User: The target is an antibiotic biosynthesis monooxygenase from Alphaproteobacteria.

Target sequence: MTHTFFNIITLPEGDDTEALKAWAAVGDWMEQQPGFLGSTLYRNRRQPNTLINKGRYETEDSFMASVKNPEFQRLSQVLTDLGVERLAGLYDEIKSFGAGGN

Starting nanobody, numbered sequentially: QVQLVESGGGLVQAGGSLRLSCAASGSIKDLNTLGWYRQAPGKQREVVATSNRDGRTYYADSVKGRFTISRDNDKNTVDLQMNNLKPEDTADYYCRAIQDIYMFNNEVYWGQGTQVTVSS

Modelled complex:
């Protein structure tokens, strides 16, 4: 069973080069953590300062260990200092709808 | 639910000084980075100075050596001392506060701004 993480991200208006660089640093670190299964960062086409990161973890404990790690906190502080707003959590699936379902 | 109120703006001659103050009120627990930003007419809002929760400060290159940010956690204020002001410092100055919520989640608040005009 995998655990799905969503982070809804609001970047400050204007040049987001440093914010995206800081985000990549967090991602590079997270790639090395036990239980990380990958993530993908998406940009809202109509609100370009709004991003969503979808990630997956093997267990809730692996997710919690990663985000409680002091190195995560240090890298995340760079985003905080830049004014990047984040709303994140683990999500449960409520319903799914499939093309050609059964 | 943080309210930020700026004060101290005004008209000043080039070479002069101003002190801006920003008072935070409301649900002010777990304030993280506090900062001052400015927006000149026709330009994007830009960072001037920040003071993070660890006491580290950042200054834009254009203000280094002239501006000093200070924060008072007892009074919940963040001040910007602006010395040797130049006409290019003319802008609306905004206070920004970042509040930690849960884990690394946060919320960003802005004040309404205070106008600084530096005449030559």

All structures and binding changes here are computed, not measured.

What does N52->T + I98->L + F104->G do to the nanobody?

Reply: It is predicted to impair binding. Neither the start nor this CDR2 and CDR3 variant docks reliably, so contacts offer no explanation. The start remains the reference.

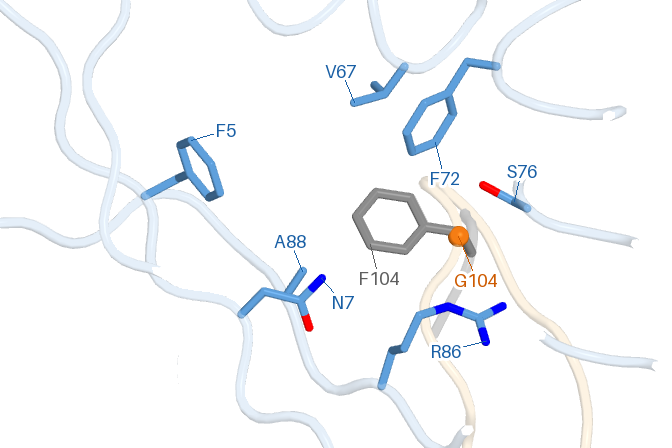
F104->G near target F72, S76 and R86, with the old side chain gray, the new one orange and target residues blue. Throughout, dashed lines are the polar contacts of just the one model drawn; only those that persist from model to model count as bonds in the text.

User: How about R53->H in CDR2 + V108->F in CDR3?

Reply: The pair is computed to be unfavorable. The binding position is still too uncertain to say why.

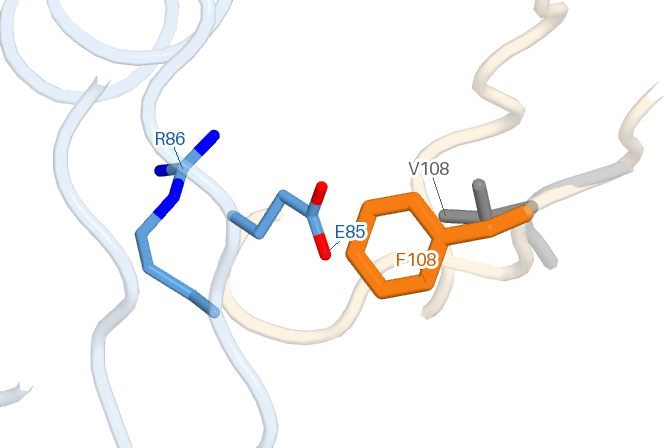
V108->F near target E85 and R86, with the old binder laid onto the new pose.

User: And D100->L + M103->F + F104->G, all in CDR3?

Reply: These are predicted to diminish binding, again with no dependable complex to interpret.

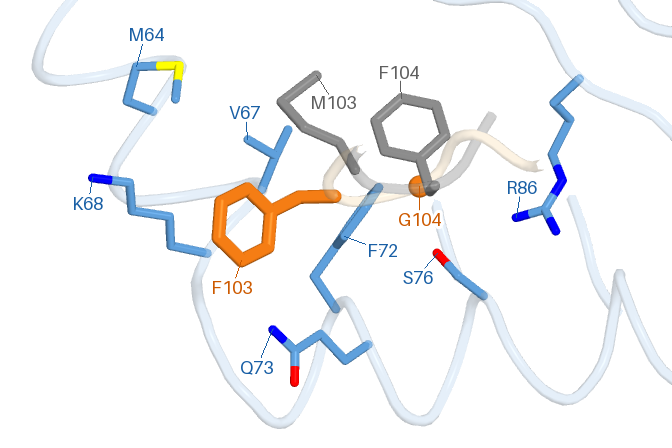
M103->F + F104->G near target M64, V67, F72 and R86.

User: What about T33->L in CDR1 + Y58->R in CDR2?

Reply: This variant is predicted to improve binding greatly and becomes the reference. A defined interface emerges, with L33 against target T80 and D81, and R58 forming a salt bridge to target E18. Added nonpolar surface and complementary charge could both help, but their shares cannot be separated.

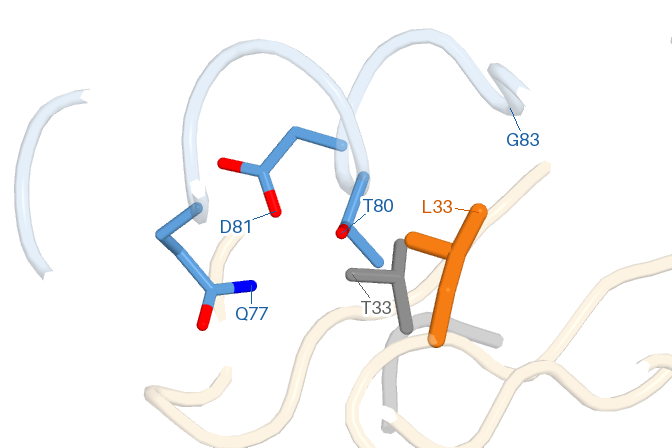
T33->L near target T80, D81 and G83.

User: What does D100->L do alone?

Reply: It is predicted to be deleterious. D100 hydrogen-bonds to target T80 and pairs with target R86, whereas leucine only lies along the target helix at S76, Q77 and T80. The nanobody shifts: its N32 and R53 gain hydrogen bonds, but L33 and N52 lose their hold on target D81. In this setting, the gains apparently fall short of the losses.

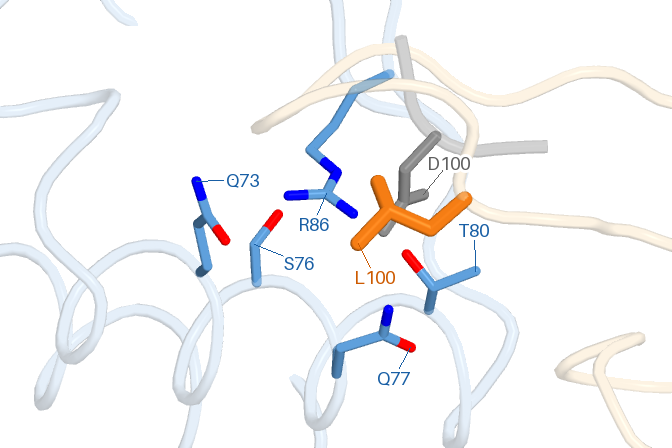
D100->L near target S76, Q77, T80 and R86.

User: And I98->L in CDR3?

Reply: It is computed to be unfavorable. Isoleucine touches target T80 and G83, leucine only G83. Binder N32 picks up T80, but binder F104 loses its backbone hydrogen bond to target R86. Leucine's different branching seems to fit this pose less well.

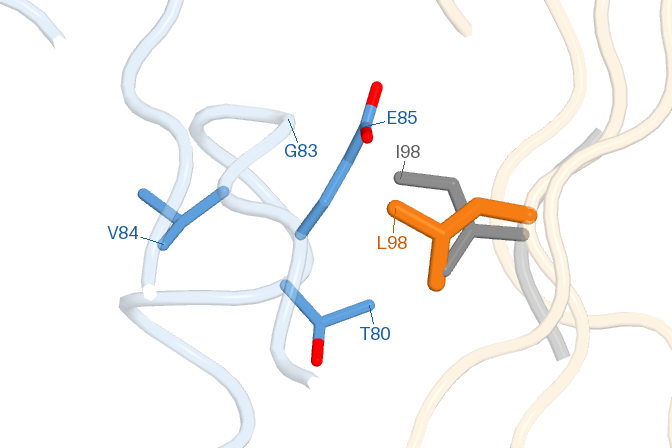
I98->L near target T80, G83 and E85.

User: What happens with D100->L + F104->G + N106->T?

Reply: Together they are predicted to boost binding, giving a new reference. L100 again trades polar bonds for contact with the target helix. G104 gives up phenylalanine's extensive packing, including target F5, W23 and F72, but keeps the backbone bond to R86. T106 retains the bonds to R86's backbone while losing one to target V84.

The pose shifts, bringing binder M103 against target V67 as L33 and N52 loosen. Since D100->L alone is unfavorable here, its partners presumably matter, perhaps by letting CDR3 settle differently.

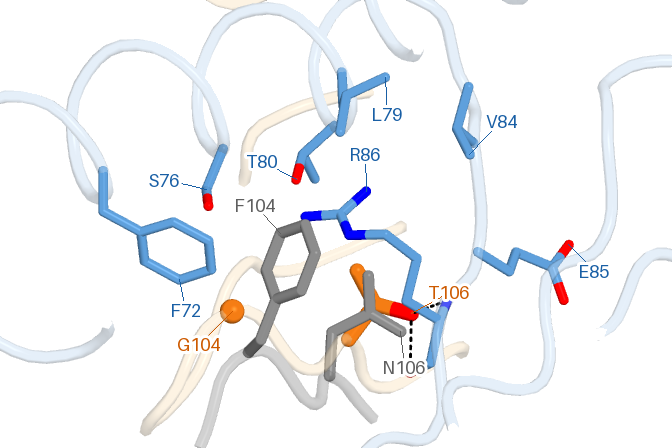
F104->G + N106->T near target F72, V84, E85 and R86.

User: How does L33->I fare?

Reply: It is predicted to impair binding. L33 now only grazes target T80, D81 and G83, and isoleucine makes no lasting contact. So small a contact change hardly explains the result.

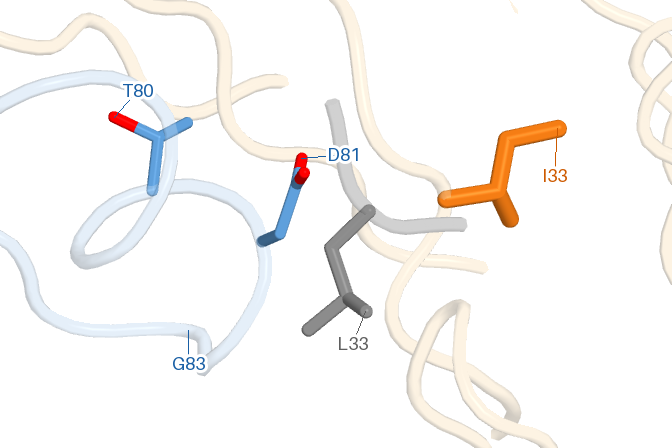
L33->I near target T80, D81 and G83.

User: And N32->H in CDR1, with I98->R + G104->V?

Reply: The combination is predicted to be strongly deleterious, and reliable docking is lost. It replaces N32, which hydrogen-bonds to target Q77 and D81, puts a charge where I98 meets target G83, and adds bulk where G104 bonds to target R86. Any of these could be responsible.

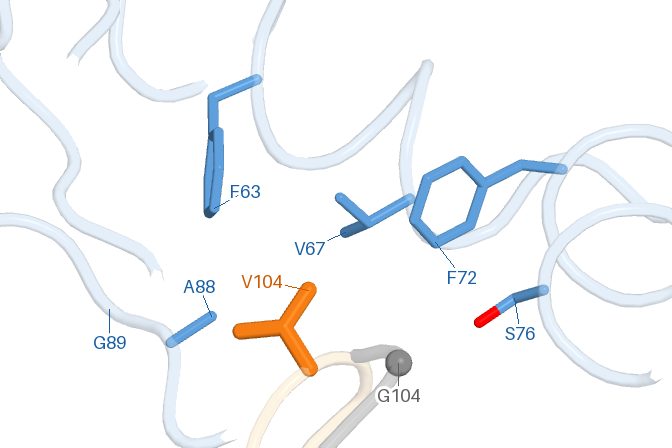
G104->V near target V67, F72 and A88.

User: What about L33->N + L100->D + Y102->F?

Reply: This set is computed to be unfavorable, although it adds contacts. N33 hydrogen-bonds to the backbone of target D81, D100 recovers its bonds to target T80 and R86, and F102 rests on target M64 and K68, which tyrosine only brushes. Binder R56 also pairs with D81. The contacts do not explain the decline, though burying polar groups carries a cost in lost hydration.

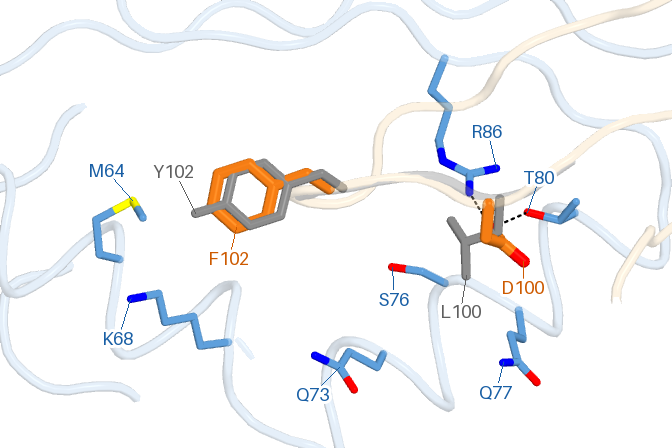
L100->D + Y102->F near target M64, K68, T80 and R86.

User: And Y102->E + N105->P in CDR3?

Reply: They are predicted to diminish binding sharply, leaving no trustworthy pose. In the reference, Y102 skims target M64 and K68, while N105 touches target L87 and A88 and hydrogen-bonds to A88's backbone. Proline cannot donate a hydrogen bond and may distort the loop, but glutamate could also contribute.

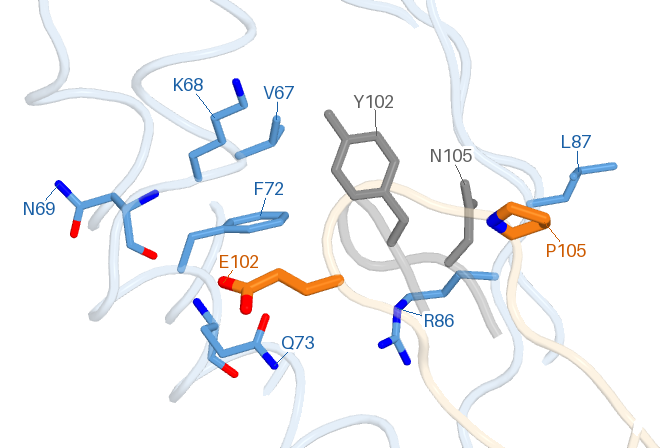
Y102->E + N105->P near target K68, R86 and L87, with the variant laid onto the reference's pose.

User: What does R56->I do in CDR2?

Reply: It is predicted to be neutral, so the reference keeps arginine. R56 forms a salt bridge with target E18, and isoleucine finds no stable partner. That bridge seems dispensable, as exposed charge pairs often are.

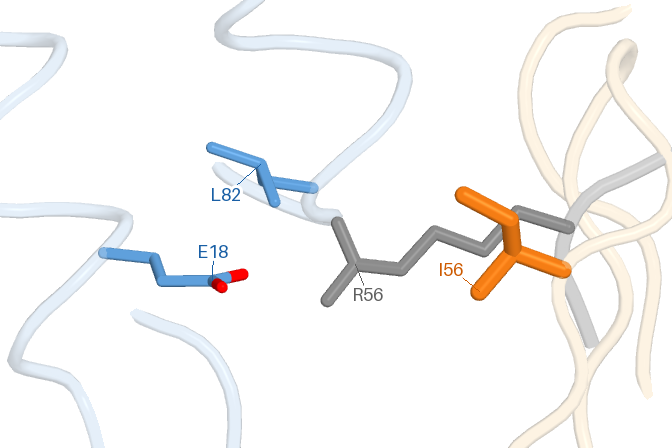
R56->I near target E18 and L82.

User: How about N32->H + L100->P?

Reply: The pair is predicted to impair binding severely. H32 touches target Q77 and T80 but makes neither of asparagine's hydrogen bonds. P100 keeps only T80 of leucine's three helix partners. Both changes plausibly loosen the grip on this helix.

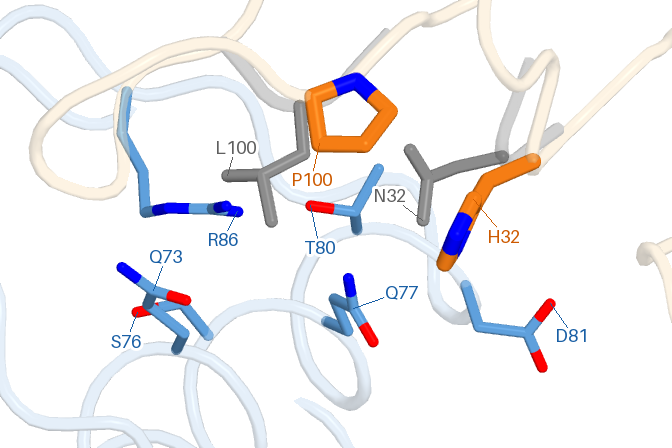
N32->H + L100->P near target S76, Q77, T80 and D81.

User: And N32->Y alone?

Reply: It is predicted to be deleterious. Tyrosine merely leans on target D81, losing the hydrogen bonds to Q77 and D81 and the contact with T80. Binder L34 reaches target G83, while binder T106 leaves target E85. A compact amide seems better matched to this polar patch than a large ring.

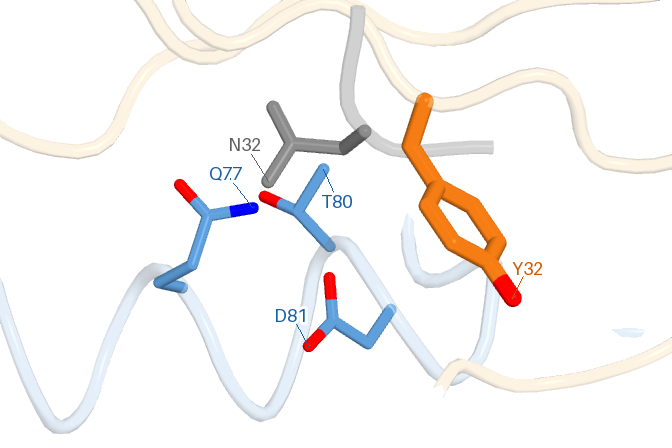
N32->Y near target Q77, T80 and D81.

User: What does I98->L do on the current reference?

Reply: Here it is predicted to be beneficial, and it is carried forward. Isoleucine reaches only target G83, whereas leucine spans T80, G83 and E85. Binder N52 also gains a hydrogen bond to the backbone of target D81. The same mutation is unfavorable before the changes at 100, 104 and 106, so the shifted pose probably determines which shape fits.

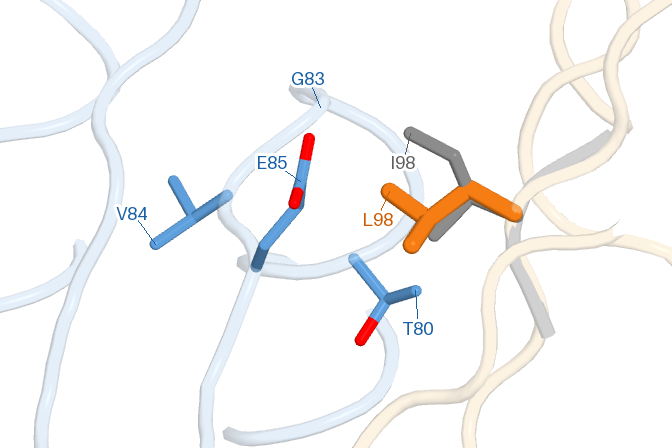
I98->L near target T80, G83 and E85.

User: And N32->Y + R56->M + L100->I?

Reply: This variant is computed to be highly unfavorable. Y32 touches target Q77, T80 and D81 but hydrogen-bonds only to D81. M56 swaps the salt bridge with target E18 for contact with D81, and I100 retains only T80. Binder R53 also loses its bond to Q77, and new bonds from binder N52 and R96 evidently do not compensate. Since R56->I is neutral, the weakened hold around Q77 is the likelier cause.

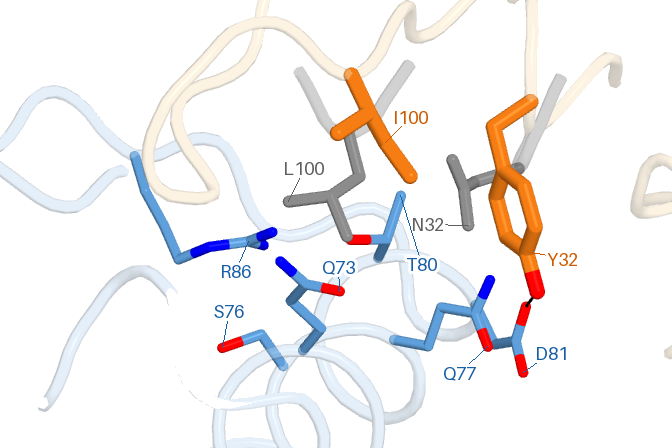
N32->Y + L100->I near target S76, Q77, T80 and D81.

User: Which design is best overall, and what does this target want?

Reply: The best carries T33->L + Y58->R + I98->L + D100->L + F104->G + N106->T. It is predicted to bind far better than the start, with a confidently modelled interface.

Final sequence: QVQLVESGGGLVQAGGSLRLSCAASGSIKDLNLLGWYRQAPGKQREVVATSNRDGRTRYADSVKGRFTISRDNDKNTVDLQMNNLKPEDTADYYCRALQLIYMGNTEVYWGQGTQVTVSS

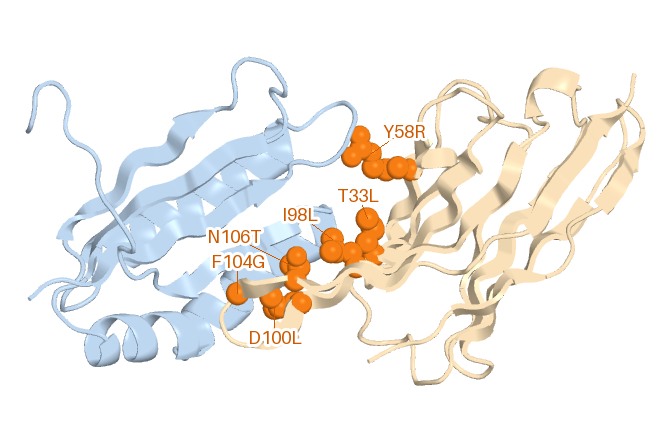
The whole final complex, with the target pale blue, the binder pale orange and side chains that differ from the start as orange spheres.

The predictions favor gripping a target helix and the strand after it. On the helix, target Q77 and D81 suit polar partners: binder N32, N52 and R53. Binder leucines at 98 and 100 cover the surface around target T80, though they are favored only alongside G104 and T106.

Along the strand, binder G104, N105 and T106 hydrogen-bond to target R86 and A88, largely through backbone atoms, and binder R96 pairs with target E85. Binder Y102 and M103 add bulky contacts with target K68, M64 and V67. L33 and R58 arrive with the first defined pose but make no firm final contacts, and binder R56's bridge to target E18 appears optional.

The predictions argue against rings at binder position 32 and isoleucine at 33. From combined mutations only, they also caution against proline at 100 or 105, isoleucine at 100, charge at 98 or 102, and valine at 104.